Interviewer: The target is a bacterial acylphosphatase, with this sequence: MDEDRVTVGVTVAGRVQGVGFRAWTKAEAETLGLSGRVWNDADGTVGAILAGAPRAVQEMVDRLRKGPPSARVDTVDTQPMQDDPEPGFDVTN

The starting minibinder has this sequence: SRRERRVRERVREVFRDEMNPRFEEVFDEIFDDAVIRYRRFVEENGASEENLEKLFEEILEFLKENFSEYLKVDEKVARKIYLFARILLKEL

Modelled complex:
């Protein structure tokens, strides 16, 4: 139960801004018990940091490939990170 | 931008009565996303006041589809969304 934790950085590209992506991501991440944050980047992408159990992180990544209803997700890129964010999941601007 | 910040605060005041902790958490995202949609709208339609109804419908549908858990749209709130669209069109 307190076994593995992983942290993954994520970049989501497509028509992903202007579609409520960040609030949707926070809600999904909270349902999965993940820590981290999500934000818009100036280049039109959505960035995120996801931390928690490996299966929960992978499930979140799988959900991000679909996105909220108004999004068209073209790519989801991930990279491992050493960060250990505080509990909770935040939208940052 | 200074203009965008001023417009944001004016729109925040429009939704004063809806501003509970849950809505407060998403207000900045709602505003940012509406501005993104507004910019696309202007590229496609122009910023003429004759397009206000169309912009209103755009923002109304966006909020109903993506933020219904945070903002229940009744007749009063729909009028505030209309005012939101008008503020974007005239002041941004």
């Amino acid at each position: 139960m307190d076994e593995d934790r992983v942290t993954v950085g994520v970049t989501v590209a497509g028509r992903v801004q202007g579609v409520g992506f960040r609030a949707w991501t926070k809600a999904e991440a909270e349902t999965l018990g993940l820590s981290g944050r999500v934000w818009n980047d100036a280049d039109g992408t959505v960035g995120a940091i996801l931390a928690g159990a490996p299966r929960a992180v992978q499930e979140m990544v799988d959900r991000l490939r679909k996105g909220p209803p108004s999004a068209r997700v073209d790519t989801v890129d991930t990279q491992p990170m050493q960060d250990d964010p505080e509990p909770g999941f935040d939208v940052t601007n | 931008s200074r203009r965008e910040r001023r417009v944001r605060e004016r729109v925040r005041e429009v939704f004063r009565d809806e501003m509970n902790p849950r809505f407060e958490e998403v207000f900045d995202e709602i505003f940012d996303d509406a501005v993104i949609r507004y910019r696309r709208f202007v590229e496609e339609n122009g910023a003429s006041e004759e397009n206000l109804e169309k912009l209103f419908e755009e923002i109304l549908e966006f909020l109903k589809e993506n933020f219904s858990e945070y903002l229940k749209v009744d007749e009063k709130v729909a009028r505030k969304i209309y005012l939101f669209a008008r503020i974007l069109l005239k002041e941004l």

Designer: All structures and binding outcomes here are computed predictions, not measurements.

Interviewer: What happens with methionine in place of Glu29, in the binder's second helix?

Designer: Predicted affinity is about the same. Glutamate forms a salt bridge with target Arg22 and hydrogen bonds to the target backbone from Phe21 to Ala23. Methionine gives these up and rests against target Arg22, Ala23 and Val91, so nonpolar contact may offset the loss. The starting design remains the incumbent, the best so far.

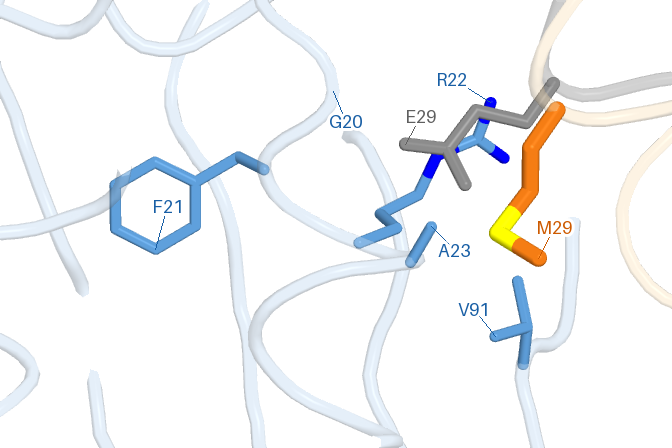
Methionine (new side chain, orange) in place of binder Glu29 (old, gray), with target Gly20, Phe21, Arg22, Ala23 and Val91 in blue. The close-ups each come from a single predicted structure, whose polar contacts are dashed; some don't hold up in repeat predictions, and the text doesn't count them.

Interviewer: And tryptophan in place of that same Glu29?

Designer: That variant comes out far behind in the prediction. It has no reliable placement on the target, so its contacts are unknown. Since methionine also lacks glutamate's polar bonds and is tolerated, the bulky, rigid ring is the likelier problem.

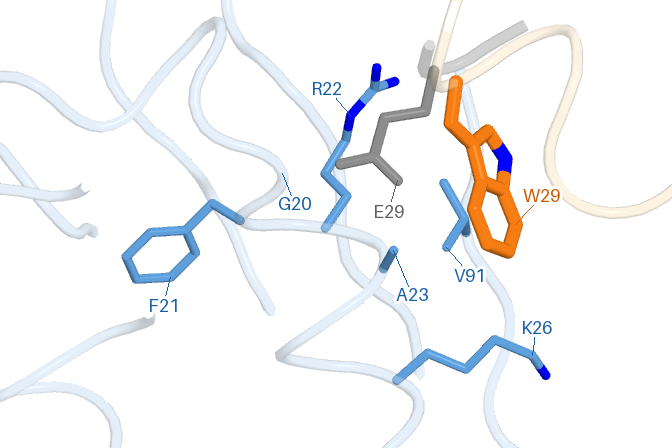
Tryptophan in place of binder Glu29, with target Gly20, Phe21, Arg22, Ala23, Lys26 and Val91.

Interviewer: Further along that helix, what about leucine in place of Arg37?

Designer: Predicted affinity is much lower. Arginine donates a hydrogen bond to the backbone of target Gly18, a loop residue that leucine only grazes. Binder Glu29 also loses its contacts with target Gly20 and Phe21, suggesting that arginine helps seat this design against the loop.

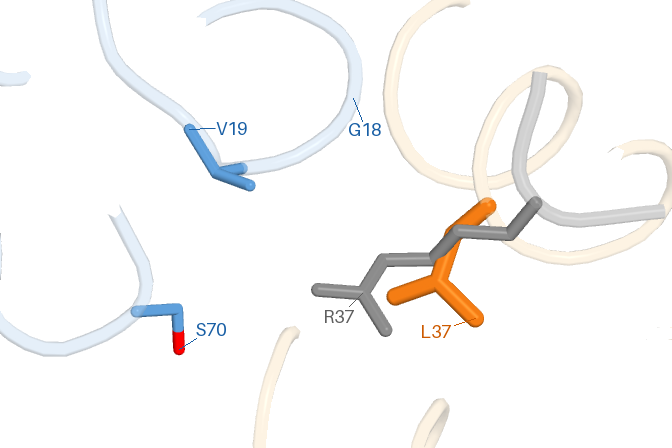
Leucine in place of binder Arg37, with target Gly18, Val19 and Ser70.

Interviewer: In the binder's third helix, how does lysine in place of Leu60 fare?

Designer: It comes out level in the prediction. Neither side chain keeps in contact with the target, which probably explains why the added charge matters little. The incumbent keeps leucine.

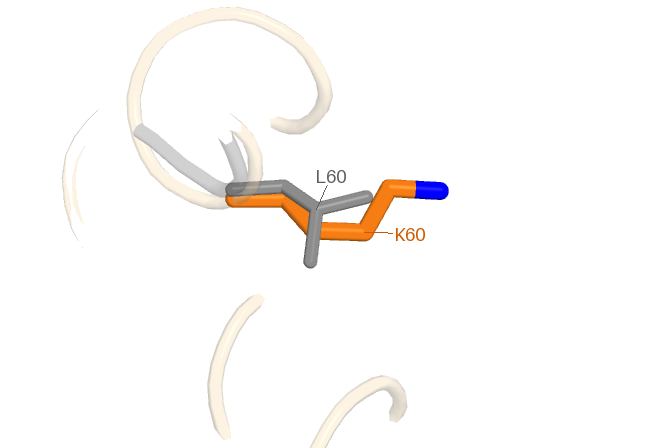
Lysine in place of binder Leu60, with no target residue near enough to draw.

Interviewer: What about glutamine in place of Arg40, in the binder's second helix?

Designer: Predicted affinity is essentially unchanged, so arginine stays. It sits near the positive charge of target Arg15, whereas glutamine makes no lasting contact. Removing an apparent repulsion is not enough to help here.

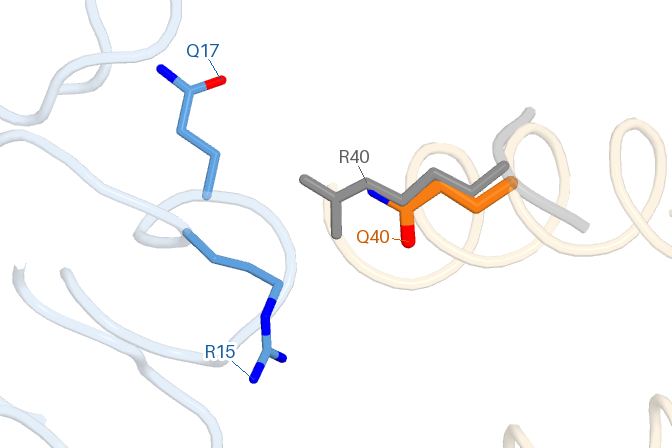
Glutamine in place of binder Arg40, with target Arg15 and Gln17.

Interviewer: On the same helix, what does histidine in place of Asp33 do?

Designer: It is predicted to weaken binding greatly. Aspartate hydrogen bonds to the backbone of target Gly18, Val19 and Gly20, and a small, negative carboxylate is a natural partner for a loop's amide groups. With histidine the binder's position becomes uncertain, perhaps because the ring matches neither that shape nor that charge.

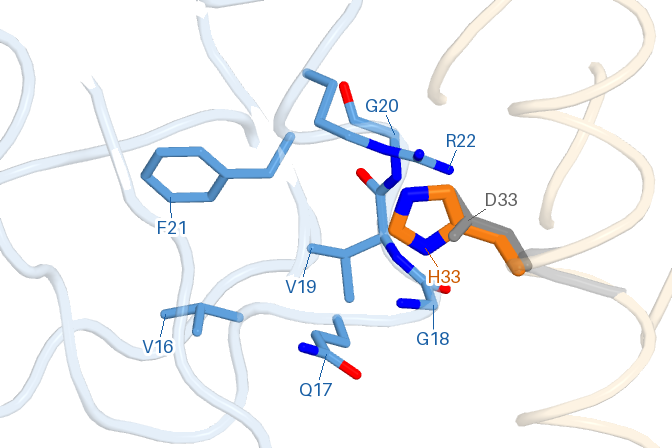
Histidine in place of binder Asp33, overlaid on the earlier design's pose, with target Val16 through Arg22.

Interviewer: How about methionine in place of binder Arg37?

Designer: This comes out far behind in the prediction. The hydrogen bond to target Gly18 shrinks to a glancing touch, and binder Glu29 loses its bonds to the backbone of target Phe21 and Arg22. New contacts, including a salt bridge from binder Glu44 to target Arg15, apparently do not compensate.

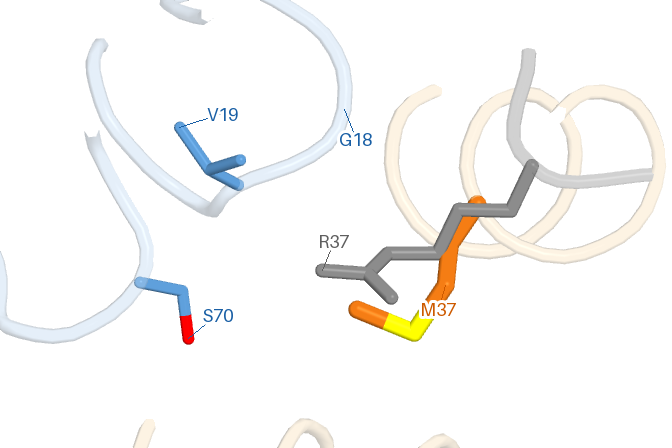
Methionine in place of binder Arg37, with target Gly18, Val19 and Ser70.

Interviewer: And valine in place of Phe67, in the binder's third helix?

Designer: Predicted affinity is far lower. Phenylalanine lies against target Gly20 and Ala23, whose small size lets a ring approach closely. Valine is probably too short to fill that space, and the variant finds no dependable binding position.

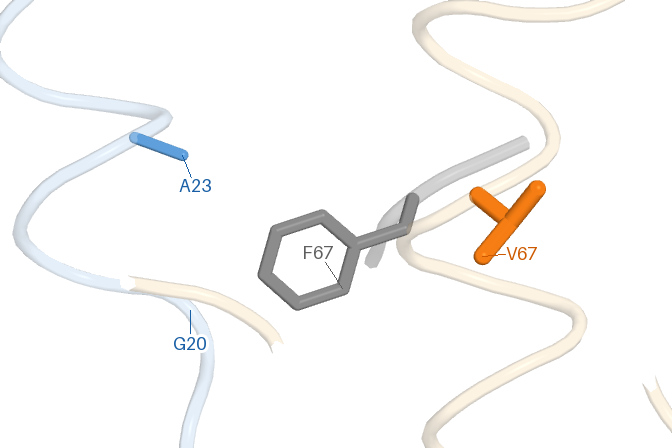
Valine in place of binder Phe67, with target Gly20 and Ala23.

Interviewer: Nearby on that helix, what comes of leucine in place of Glu69?

Designer: It comes out ahead in the prediction. Glutamate has no consistent partner, while leucine meets target Trp24 and Ala27, plausibly covering a hydrophobic patch on the target helix. Elsewhere, binder Arg22 gains a salt bridge to target Glu30 and binder Glu25 reaches target Lys26, while binder Glu29 loses its backbone bonds to target Phe21 and Arg22. This variant becomes the incumbent.

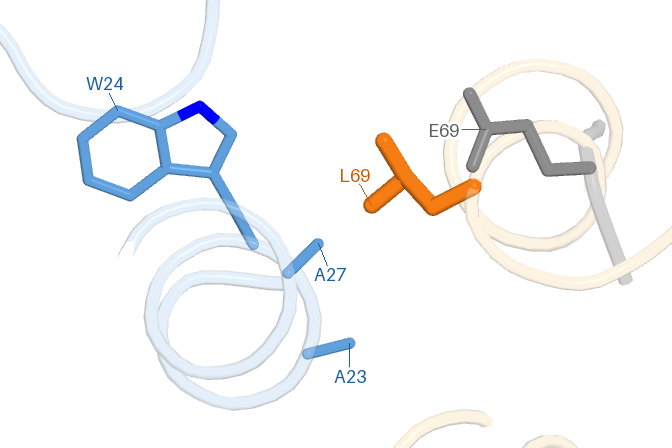
Leucine in place of binder Glu69, with target Ala23, Trp24 and Ala27.

Interviewer: With Leu69 carried forward, what about phenylalanine in place of its neighbour Tyr70?

Designer: Predicted affinity is lower. Both rings touch target Ala23 and Lys26, but only tyrosine hydrogen bonds to the backbone of target Ala23 and Ala27. The side chains differ by just a hydroxyl, so that group appears to contribute.

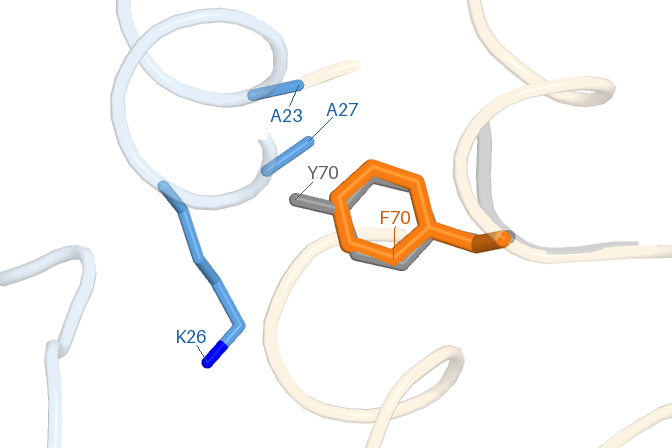
Phenylalanine in place of binder Tyr70, with target Ala23, Lys26 and Ala27.

Interviewer: What happens with alanine in place of binder Asp33?

Designer: The mutation is predicted to weaken binding sharply. In this incumbent, aspartate bonds to the backbone of target Gly18 and Gly20 and pairs with the charge of target Arg22. Alanine fits against target Gly18 and Val19 but offers neither interaction, so simply occupying the site seems insufficient.

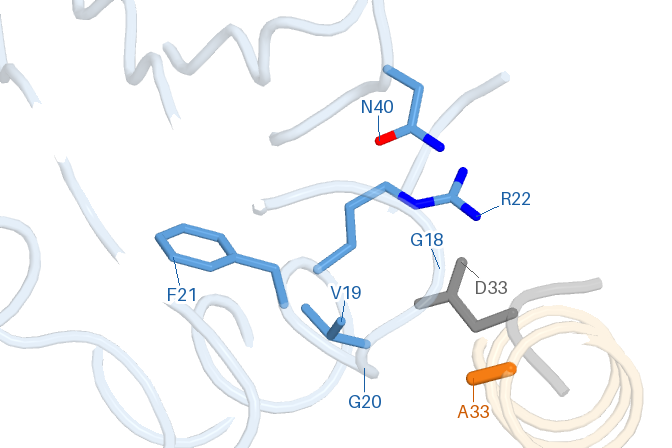
Alanine in place of binder Asp33, with target Gly18 through Arg22 and Asn40.

Interviewer: And aspartate in place of Glu44, in the binder's second helix?

Designer: That comes out behind in the prediction. Glutamate forms a salt bridge with target Arg15, while aspartate holds no stable contact. The charge is the same, so the shorter side chain probably just lacks the reach.

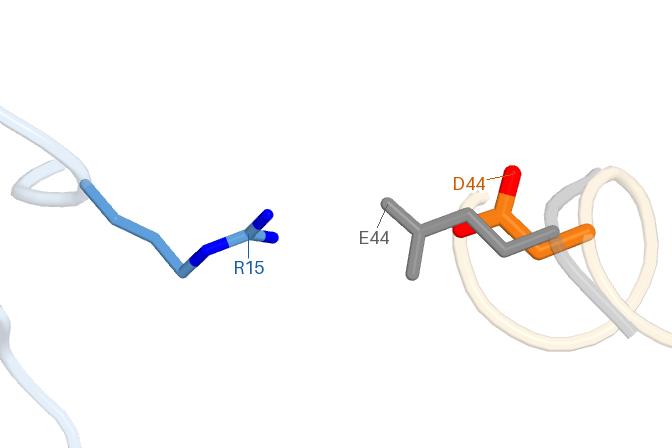
Aspartate in place of binder Glu44, with target Arg15.

Interviewer: Toward the other end of that helix, how does leucine in place of Glu25 do?

Designer: Predicted affinity is much lower. Glutamate lies along target Lys26 and forms a salt bridge with it, despite the nearby negative charges of target Glu30 and Asp90. Leucine does not engage the target, and the bridge from binder Arg22 to target Glu30 also disappears. The charge pairs seem to outweigh the repulsion.

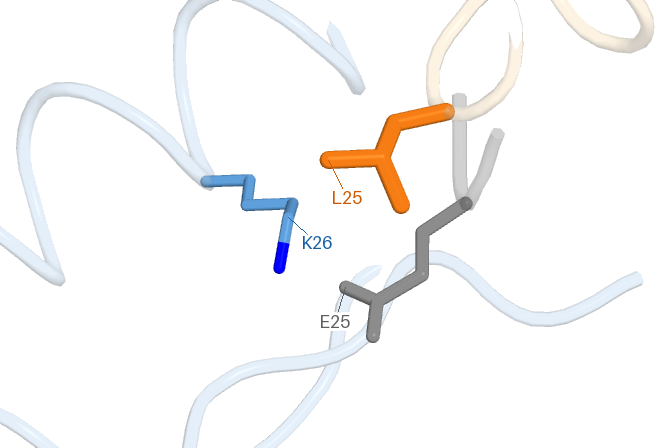
Leucine in place of binder Glu25, with target Lys26.

Interviewer: What does leucine in place of binder Arg37 do in the current incumbent?

Designer: Here it is predicted to strengthen binding, and it joins Leu69 in the incumbent. Arginine's hydrogen bond in this background goes to target Ser70 instead of Gly18. Leucine only brushes target Gly18, and binder Glu25 fits less closely against target Lys26, so the contacts do not explain the gain. The same mutation falls far behind in the starting design, which differs only at position 69. Leu69 may shift the interface so that arginine's earlier role is dispensable.

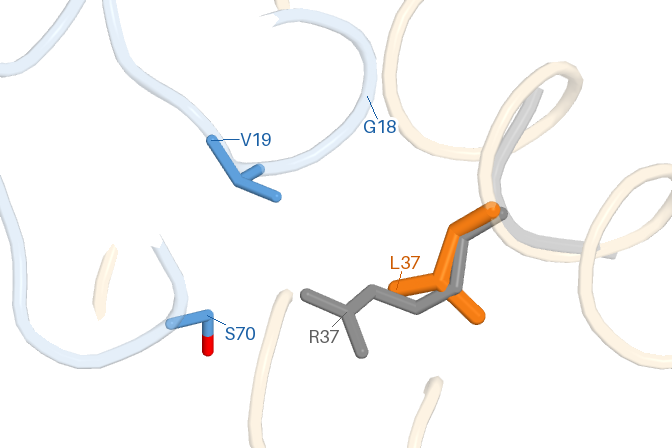
Leucine in place of binder Arg37, with target Gly18, Val19 and Ser70.

Interviewer: What about valine in place of Ile30, also in the binder's second helix?

Designer: The variant comes out behind in the prediction. Isoleucine sits against target Ala23, which valine, a carbon smaller, scarcely reaches. That probably leaves a gap in the nonpolar packing.

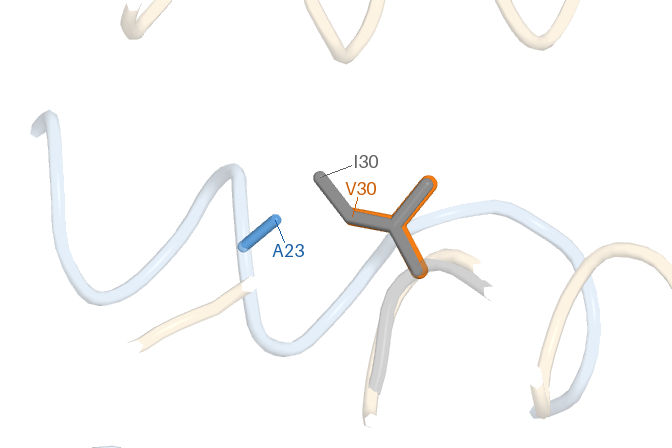
Valine in place of binder Ile30, with target Ala23.

Interviewer: And asparagine in place of binder Asp33?

Designer: Predicted affinity is far lower, and the binder cannot be placed with confidence. Asparagine is close to aspartate in size, but it cannot form the salt bridge to target Arg22, and it swaps an oxygen that could accept the loop's hydrogen bonds for a donor. Together with histidine and alanine, this points to a need for the carboxylate itself.

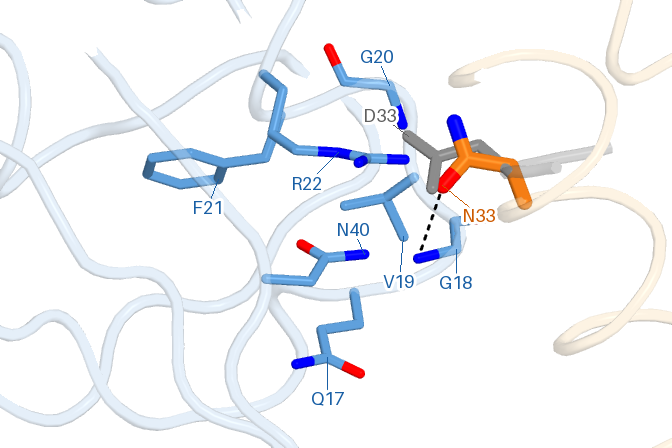
Asparagine in place of binder Asp33, with target Gln17 through Arg22 and Asn40.

Interviewer: How does serine in place of binder Glu29 fare?

Designer: Predicted affinity is higher, and the incumbent takes on Ser29. Glutamate by now touches target Arg22 and Val91 and hydrogen bonds to target Asn93. Serine retains only a hydrogen bond from its own backbone to target Arg22, while binder Glu25 settles back against target Lys26. A smaller residue may let the helix sit more comfortably, which would also fit tryptophan's poor showing and the tolerance of flexible methionine in the starting design.

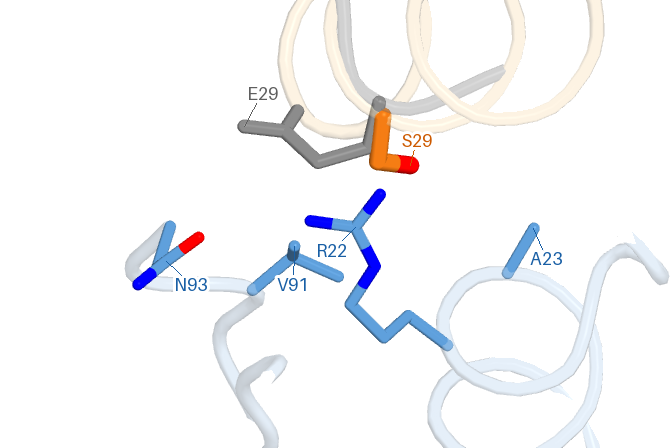
Serine in place of binder Glu29, with target Arg22, Ala23, Val91 and Asn93.

Interviewer: What follows from aspartate in place of binder Tyr70?

Designer: It is predicted to weaken binding substantially. Tyrosine's contact with target Ala23 and its backbone bonds to target Ala23 and Ala27 vanish, and aspartate supplies no replacement. Binder Leu69 also leaves target Trp24, and binder Glu44 parts from target Arg15. Given the milder loss with phenylalanine, the ring seems to matter as well as the hydroxyl.

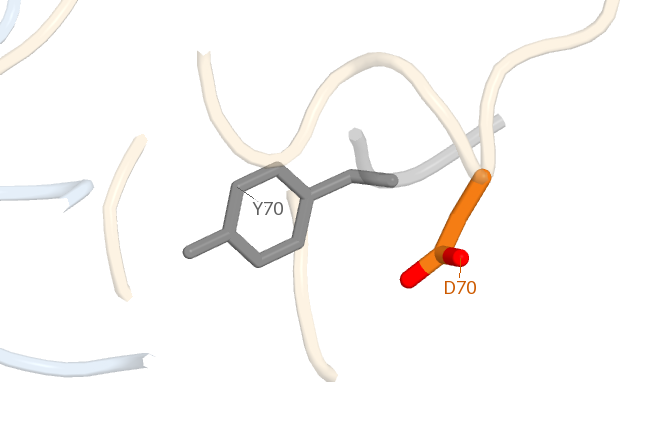
Aspartate in place of binder Tyr70, with the old binder overlaid on the new pose and no target residue near enough to draw.

Interviewer: And glutamate in place of binder Leu69, restoring the starting residue?

Designer: That comes out far behind in the prediction. Glutamate still touches target Ala27 but loses target Trp24, and binder Tyr70 gives up its close fit with target Ala23 and its bond to target Ala27. This supports the idea that leucine both covers a hydrophobic patch and steadies its neighbour.

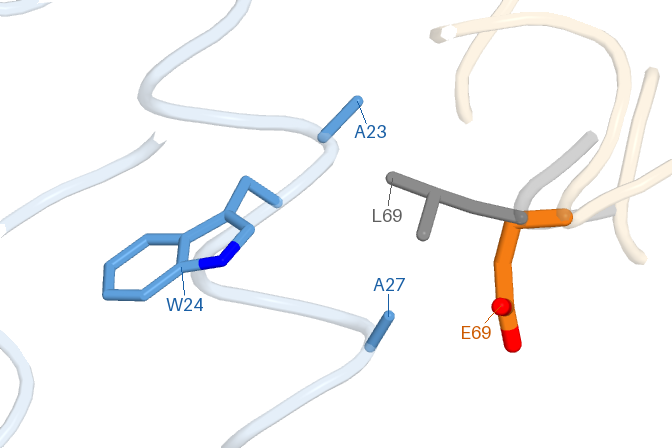
Glutamate in place of binder Leu69, with target Ala23, Trp24 and Ala27.

Interviewer: Which design is best overall?

Designer: The one with serine in place of Glu29, leucine in place of Arg37 and leucine in place of Glu69. It comes out far ahead of the start in the prediction, with a confidently modelled interface. Its sequence is: SRRERRVRERVREVFRDEMNPRFEEVFDSIFDDAVILYRRFVEENGASEENLEKLFEEILEFLKENFSLYLKVDEKVARKIYLFARILLKEL

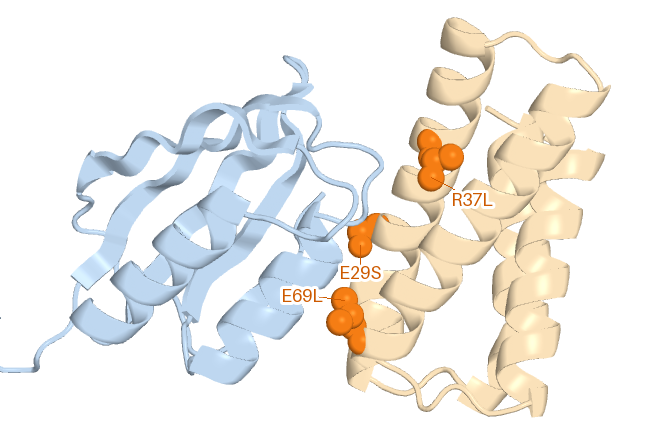
The whole final complex, with the target pale blue, the binder pale orange and the side chains that differ from the start as orange spheres.

Interviewer: So what does this target want from a binder?

Designer: The predictions favor aspartate at binder position 33, facing the target's Gly18 to Gly20 loop and Arg22. Against the target helix, they favor hydrophobic side chains with enough reach: binder Leu69 on target Trp24 and Ala27, binder Ile30 on target Ala23, and binder Tyr70 with both ring and hydroxyl. Phenylalanine is also preferred to valine at binder position 67, at least in the starting design.

Around these, they favor glutamates at binder positions 25 and 44, paired with target Lys26 and Arg15. Small serine suits binder position 29, while leucine at 37 helps only in the background containing Leu69.

They disfavor a bulky ring at binder position 29, shorter side chains at 30, 44 or 67, negative charge at 69 or 70, and loss of the carboxylate at 25 or 33.